Designing a minibinder against an Impact N-terminal domain-containing protein

A helical phenylalanine flanked by two arginines is the most distinctive residue of this site on the target, an Impact N-terminal domain-containing protein. Around it lie a second helix and two glycine-rich loops. All structures and binding effects here are computed, not measured, and may be mistaken.

The target sequence is MRQLTGVISDRGSKYAVSGGPVGDKSGVDAFLKTLKRDKKFAKATHNSWAVLLTDGTPLKNDDGESGAGMVILRMLEREALMDHVIVVTRWYGGKQLGGDRFRHVQDCVHAYLEALRAG

The starting binder, 70 residues long, is QNEEEEARMFKLFFDLADKFAEEGMTIKEFKEVIKKEAKKFSPEMRKIFYELLDSAIEEIKSGKIKGFKQ

Predicted complex (target, then binder):
């Protein structure tokens, strides 16, 4: 599992991004279970995720951050990154962020992809 | 350009979802506004906008999203 913490802090909300190779829905479930062994991630407000499987199946979950799964999925499609789950984690800071949430989810995924390319 | 339209579409969806949850709007009212706003977008973005709506409704009904009324 590759993980970046402290990616964004905005109006009390904090973001992290995690990812790794998975081959199917069962692999995604195992990845999420591993992520949530860390209580901080288990107690996060949202662990939104997406994956593009090689069989052509797109999977996503907003986990209450409405639209975040689709943002992640579309970025995976543009990168043609398959069989790799990306999870954007948010700890709610007490203020709604509205449309800025789009930029924050996008920035988390960008940071993850940059780190992945670097090795 | 498609990426600029996509960004506008997502930002609008996030803004509307937060506003409607805060104001205690109904699912029916949310649907009506999304359908009206969808006309501003290309067919490709409109399809995604409706997918976002469907996903949000599922999470409202399951209790993952708070603030909306029945």
């Amino acid at each position: 599992m590759r993980q970046l913490t402290g990616v964004i802090s905005d109006r009390g909300s904090k973001y992290a991004v995690s990812g790794g190779p998975v081959g199917d829905k069962s692999g995604v479930d195992a990845f999420l279970k591993t992520l949530k062994r860390d209580k901080k991630f288990a107690k996060a407000t949202h662990n939104s995720w997406a994956v593009l499987l090689t069989d052509g199946t797109p999977l996503k979950n907003d986990d209450g951050e409405s639209g975040a799964g689709m943002v992640i999925l579309r970025m995976l499609e543009r990168e043609a990154l398959m069989d790799h789950v990306i999870v954007v984690t948010r700890w709610y800071g007490g203020k709604q962020l509205g449309g800025d949430r789009f930029r924050h989810v996008q920035d988390c995924v960008h940071a993850y992809l940059e780190a992945l390319r670097a090795g | 350009q498609n990426e600029e339209e996509e960004a506008r579409m997502f930002k609008l969806f996030f803004d509307l979802a937060d506003k409607f949850a805060e104001e205690g709007m109904t699912i029916k009212e949310f649907k009506e506004v999304i359908k009206k706003e969808a006309k501003k977008f290309s067919p490709e973005m409109r399809k995604i906008f409706y997918e976002l709506l469907d996903s949000a409704i599922e999470e409202i009904k399951s209790g993952k999203i708070k603030g909306f009324k029945q």

The binder's first helix lays Phe10 and Phe14 against that phenylalanine, Phe102, and the target's Val71, while its Asp18 pairs with the target's Arg101. Its third helix covers the target's Met70 and, with the loop that follows, meets the target loop running from Asp62 to Gly67. This design is the first baseline.

The first mutant, Glu59Met, replaces a third-helix glutamate that hydrogen-bonds to the backbone of the target's Asp63 and Gly64, close to the like charge of Asp62. It underperforms in silico and is dropped. Methionine rests against Asp62, Gly64 and Ser66, but the hydrogen bonds disappear, as does a salt bridge from the binder's Lys64 to Asp63. Those polar links are probably worth more than relief from the repulsion.

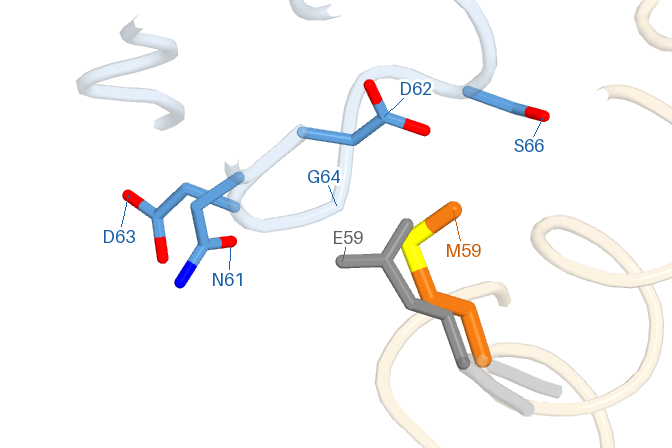
Glu59Met is shown with the old side chain in gray, the new one in orange, and target residues including Asp62, Asp63 and Gly64 in blue. Only one of the repeated predictions is pictured each time, with dashes for its possible hydrogen bonds; the text follows the consensus of the predictions, so the two can differ.

Glu22Tyr/Ile65Trp changes two peripheral residues: Glu22 in the first helix grazes the target's Gln96, and Ile65 in the loop brushes its Gly64 and Ser66. The pair makes a far poorer predicted binder and is discarded. The mutant cannot be placed reliably on the target, so neither ring can be singled out.

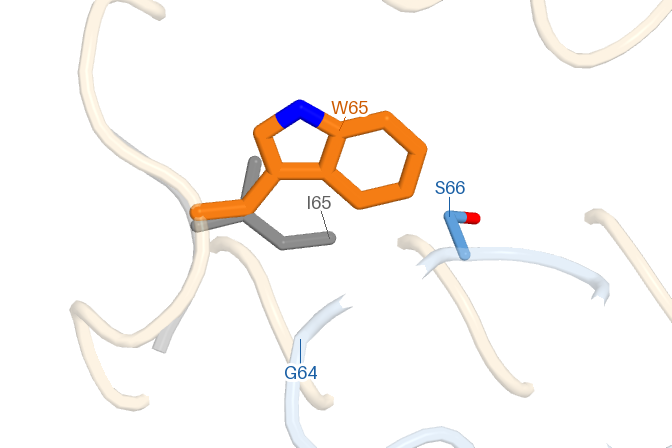
Ile65Trp is overlaid on the earlier design's pose, beside the target's Gly64 and Ser66.

Leu53Ala shortens a third-helix residue with no persistent target contact. The prediction is essentially unchanged, and leucine stays. Alanine does not engage the target either, which presumably explains the indifference.

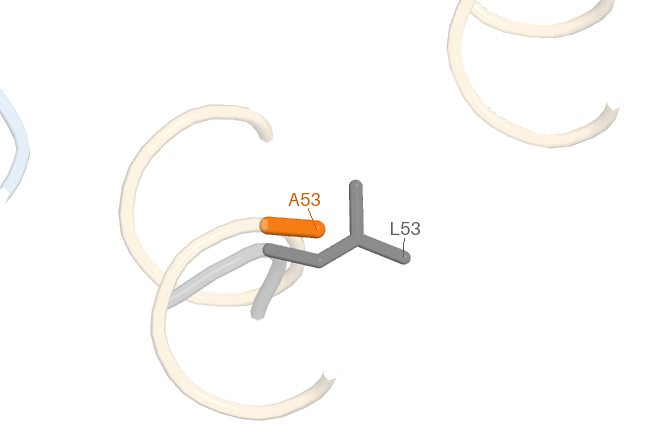
Leu53Ala is shown with no target residue near enough to draw.

Ala17Val enlarges a first-helix residue that has no lasting hold on the target. It outperforms the baseline in silico by a wide margin and takes its place. Valine now sits against the target's Ser66, and its extra methyl groups probably fill a gap beside that loop without disturbing other contacts.

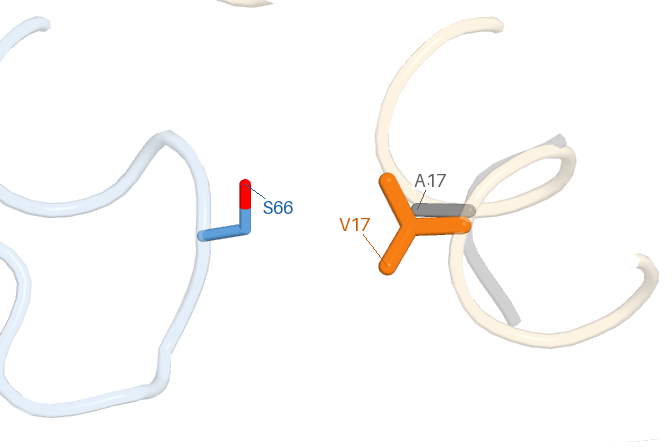
Ala17Val appears beside the target's Ser66.

In Met45Gln/Ala56His, both mutations fall in the third helix, where Met45 just reaches the target's Arg74 and Ala56 skims its Ser66. The combination is expected to hurt badly and is not kept. No dependable binding geometry emerges. Histidine might crowd the target loop, or glutamine might weaken the binder's own packing, but the two cannot be separated.

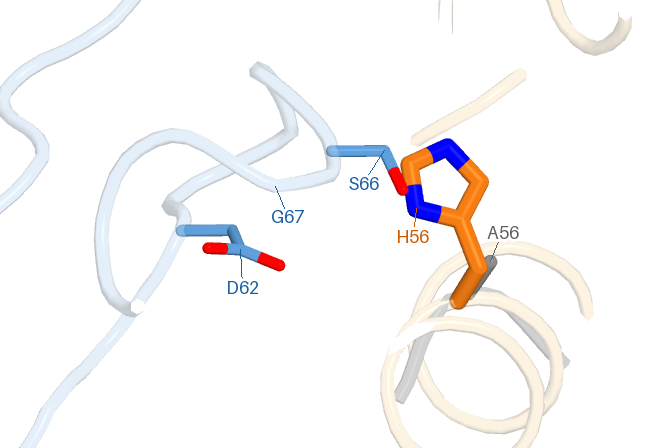
Ala56His is superimposed on the earlier design's pose, with the target's Asp62, Ser66 and Gly67.

Lys11Met/Lys64Arg swaps two lysines, one in the first helix lying against the target's Gly99 and Phe102, the other in the loop pairing with its Asp63. The mutant is about level by the score, so the baseline stands. Methionine touches the same residues, and arginine keeps the salt bridge while adding some packing on Asp63. Each seems to do much the same job as lysine.

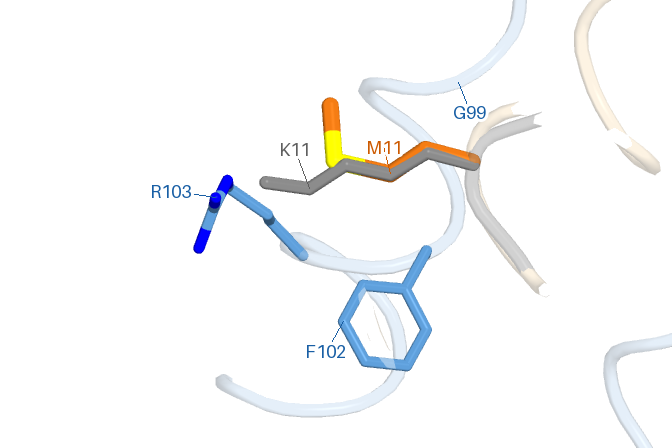
Lys11Met is drawn with the target's Gly99, Phe102 and Arg103.

Glu59Asn puts a shorter, neutral side chain in place of the glutamate that holds the target's Asp63 and Gly64 backbone. It is predicted to destabilize the complex severely and is rejected. Asparagine hydrogen-bonds to Ser66 instead, and the binder's Ser55 finds Asp62, but its Val17 leaves Ser66 and its Lys64 loses Asp63. The binder apparently settles differently against this loop without the glutamate.

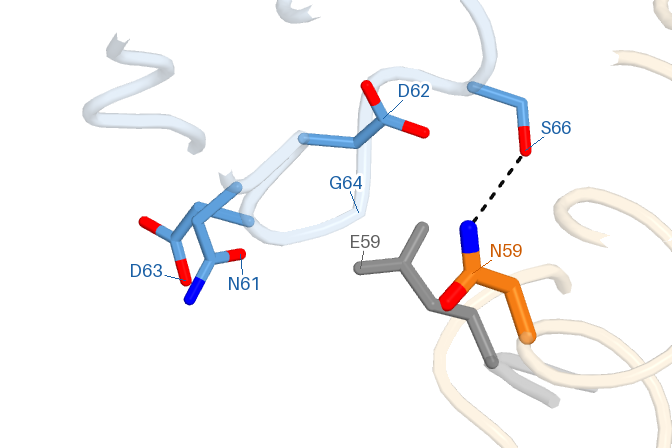
Glu59Asn faces the target's Asp62, Asp63, Gly64 and Ser66.

Ala7Phe introduces a ring where a first-helix alanine meets the target's Phe102. The result is inferior by the score, and alanine remains. The ring reaches Phe102 and Arg103, but the binder's Lys11 comes off Phe102 and its Glu6 no longer packs against Arg74. The added bulk may displace more than it contributes.

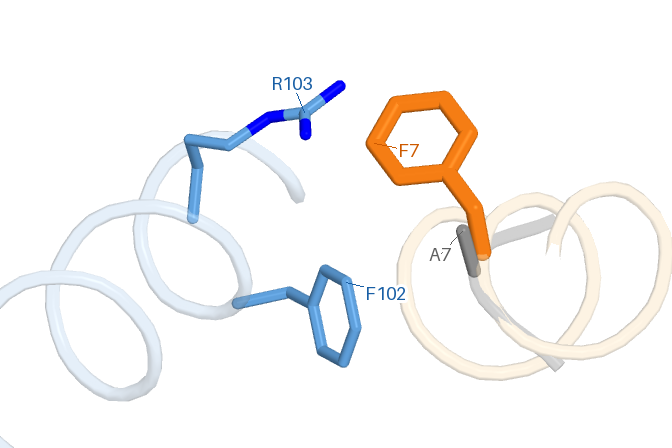
Ala7Phe is shown next to the target's Phe102 and Arg103.

Asp15Leu removes a first-helix carboxylate that hydrogen-bonds to the backbone of the target's Gly99. The predicted effect is neutral, and the mutation is not adopted. Leucine only brushes Gly98, Gly99 and Arg101, and the binder's Lys11 loses contact with Gly99. The hydrogen bond seems dispensable, perhaps because water competes for it.

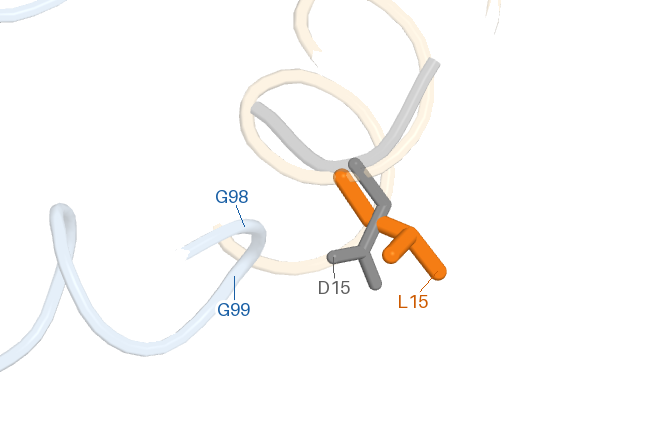
Asp15Leu lies near the target's Gly98 and Gly99.

Ile65Ser places a small polar residue at the loop position that lightly touches the target's Gly64 and Ser66. This is a poorer predicted binder and is set aside. Serine makes no stable contact, and the target's Asp63 loses both its hydrogen bond with the binder's Glu59 and its salt bridge with Lys64. The hydrophobic side chain may help hold those binder neighbors in position.

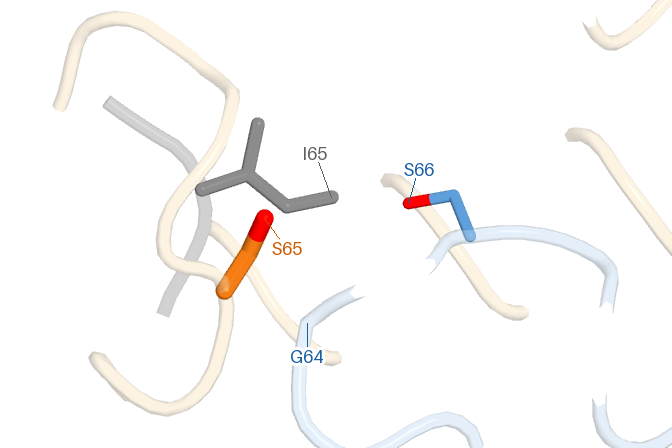
Ile65Ser is pictured with the target's Gly64 and Ser66.

Asp15Tyr exchanges the aspartate bonded to the target's Gly99 backbone for an aromatic residue. It is expected to help, and joins Val17 in the baseline. Yet tyrosine, like leucine, merely grazes Gly98, Gly99 and Arg101, and the binder's Lys11 again leaves Gly99. The contacts do not explain the gain.

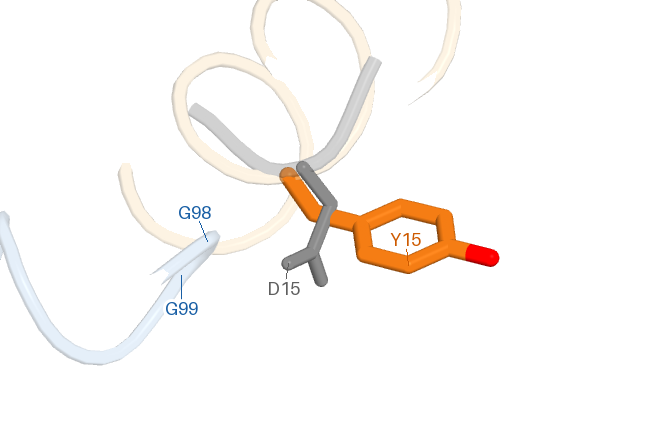
Asp15Tyr is seen alongside the target's Gly98 and Gly99.

Phe14Tyr/Ala56Gly adds a hydroxyl to the ring lying among the target's Gly67, Val71, Arg101 and Phe102, and removes the methyl that skims its Ser66. The mutant underperforms heavily in silico and goes no further. Tyrosine hydrogen-bonds to the backbone of Ser66 and Ala68 but gives up Val71, while the binder's Val17 and Asp18 lose their packing on Ser66 and Gly98, respectively. The hydroxyl may pull the ring from its hydrophobic seat, though glycine could also loosen the third helix.

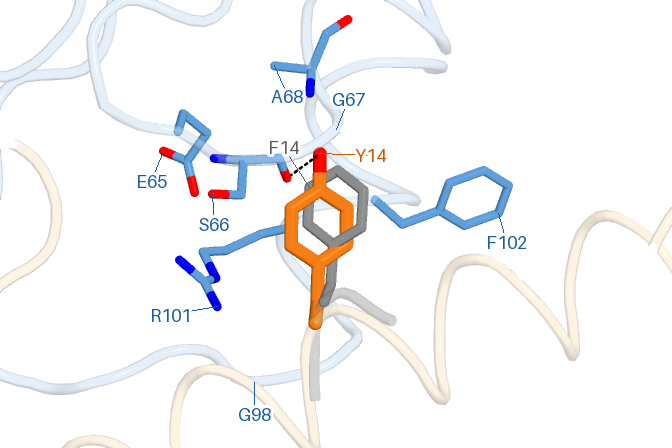
Phe14Tyr is surrounded by target residues including Ser66, Ala68, Arg101 and Phe102.

Lys11Tyr/Ile65Val alters a lysine that now rests on the target's Phe102, near the positive charge of Arg103, and an isoleucine now settled against its Gly64. The pair is predicted to stabilize the complex, and both mutations enter the baseline. Tyrosine spreads over Gly99, Phe102 and Arg103 and hydrogen-bonds to Asp100, while valine retains Gly64. Since the methionine mutant also removed the charge without a gain, the ring and hydroxyl are plausible contributors, although neither mutation is tested alone.

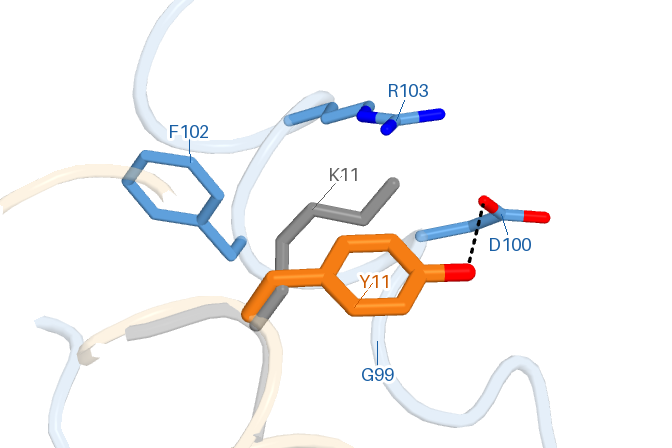
Lys11Tyr is displayed with the target's Gly99, Asp100, Phe102 and Arg103.

Phe13His/Glu59His replaces a first-helix ring touching the target's Ser66 and the glutamate bonded to its Asp63 and Gly64. By the score it is inferior, so the baseline holds. His13 hydrogen-bonds to Ser66 and His59 keeps the Gly64 bond, but the Asp63 backbone bond is gone, along with the binder's Lys64 salt bridge and Val17 contact. This echoes the other Glu59 replacements, though His13 may share the blame.

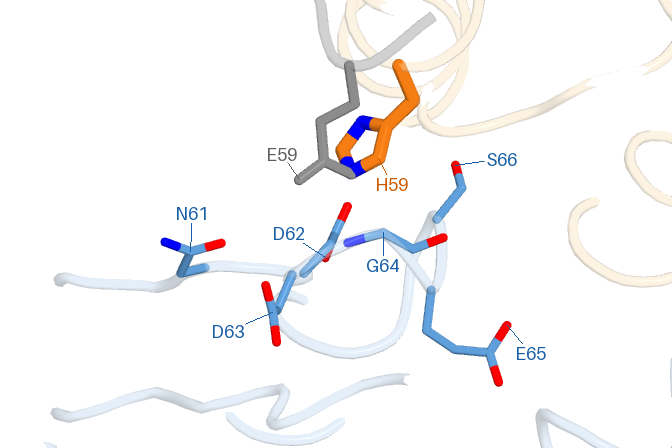
Glu59His is shown along the target's Asn61 through Ser66.

Phe10Trp enlarges the first-helix ring that spans the target's Met70, Val71, Arg74 and Phe102. The change is expected to hurt, and phenylalanine is retained. Tryptophan keeps the hydrophobic partners but loses Arg74, suggesting that the broader indole fits less well along the target helix.

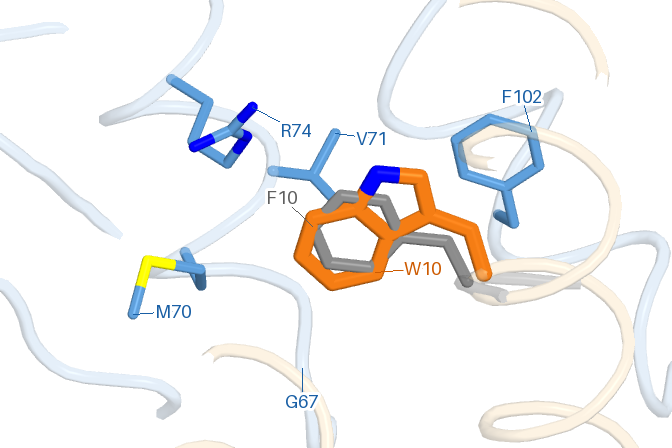
Phe10Trp sits among the target's Gly67, Met70, Val71, Arg74 and Phe102.

Phe14Glu substitutes an acid for the ring contacting the target's Gly67, Val71, Arg101 and Phe102. It is a much poorer predicted binder and is abandoned. Glutamate forms a salt bridge with Arg101 and touches Gly99, but leaves Gly67, Val71 and Phe102, and the binder's Tyr11 loses its bond to Asp100. An ion pair apparently cannot repay the lost hydrophobic burial.

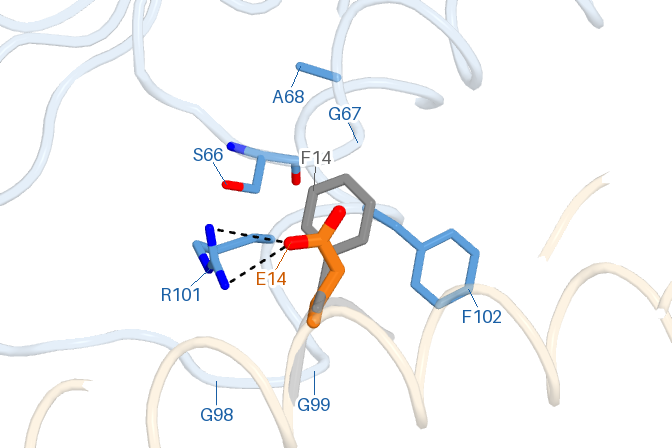
Phe14Glu is drawn with target residues including Gly67, Gly99, Arg101 and Phe102.

The best design overall is Lys11Tyr/Asp15Tyr/Ala17Val/Ile65Val, a far better predicted binder than the start, with a confidently modelled interface.

Its sequence is QNEEEEARMFYLFFYLVDKFAEEGMTIKEFKEVIKKEAKKFSPEMRKIFYELLDSAIEEIKSGKVKGFKQ

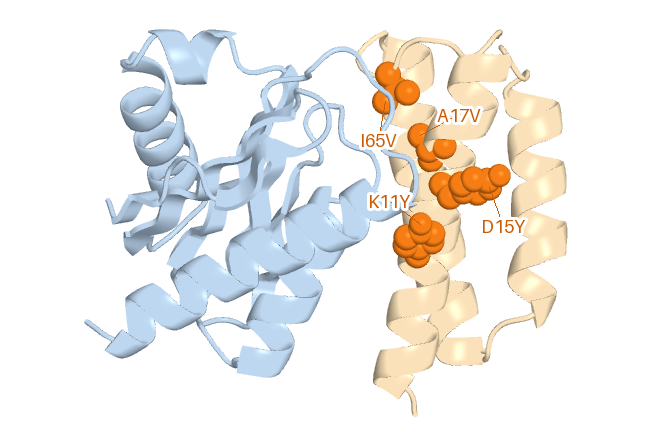
The whole final complex has the target in pale blue, the binder in pale orange, and the side chains that differ from the start as orange spheres.

For this target, the predictions favor phenylalanines at binder positions 10 and 14, covering the target's Val71 and Phe102, with a small residue at 7. They favor valine at 17 against the target's Ser66, tyrosine at 15 for unclear reasons, and tyrosine at 11 together with valine at 65. Along the target's acidic loop, they prefer a binder with Glu59 for the backbone hydrogen bonds, a positive side chain at 64 for the target's Asp63, and a branched hydrophobic residue at 65. The binder's Glu6, Asp18 and Glu44 pair with target arginines, though their importance is untested.

The predictions argue against extra bulk at binder positions 7 and 10, polarity at 14, serine at 65, and replacing Glu59. Large rings at 22, 56 and 65 are also suspect, although they appear only in double mutants. A new hydrogen bond or salt bridge is not expected to pay when it costs the central hydrophobic packing or the hold on the target's Asp63.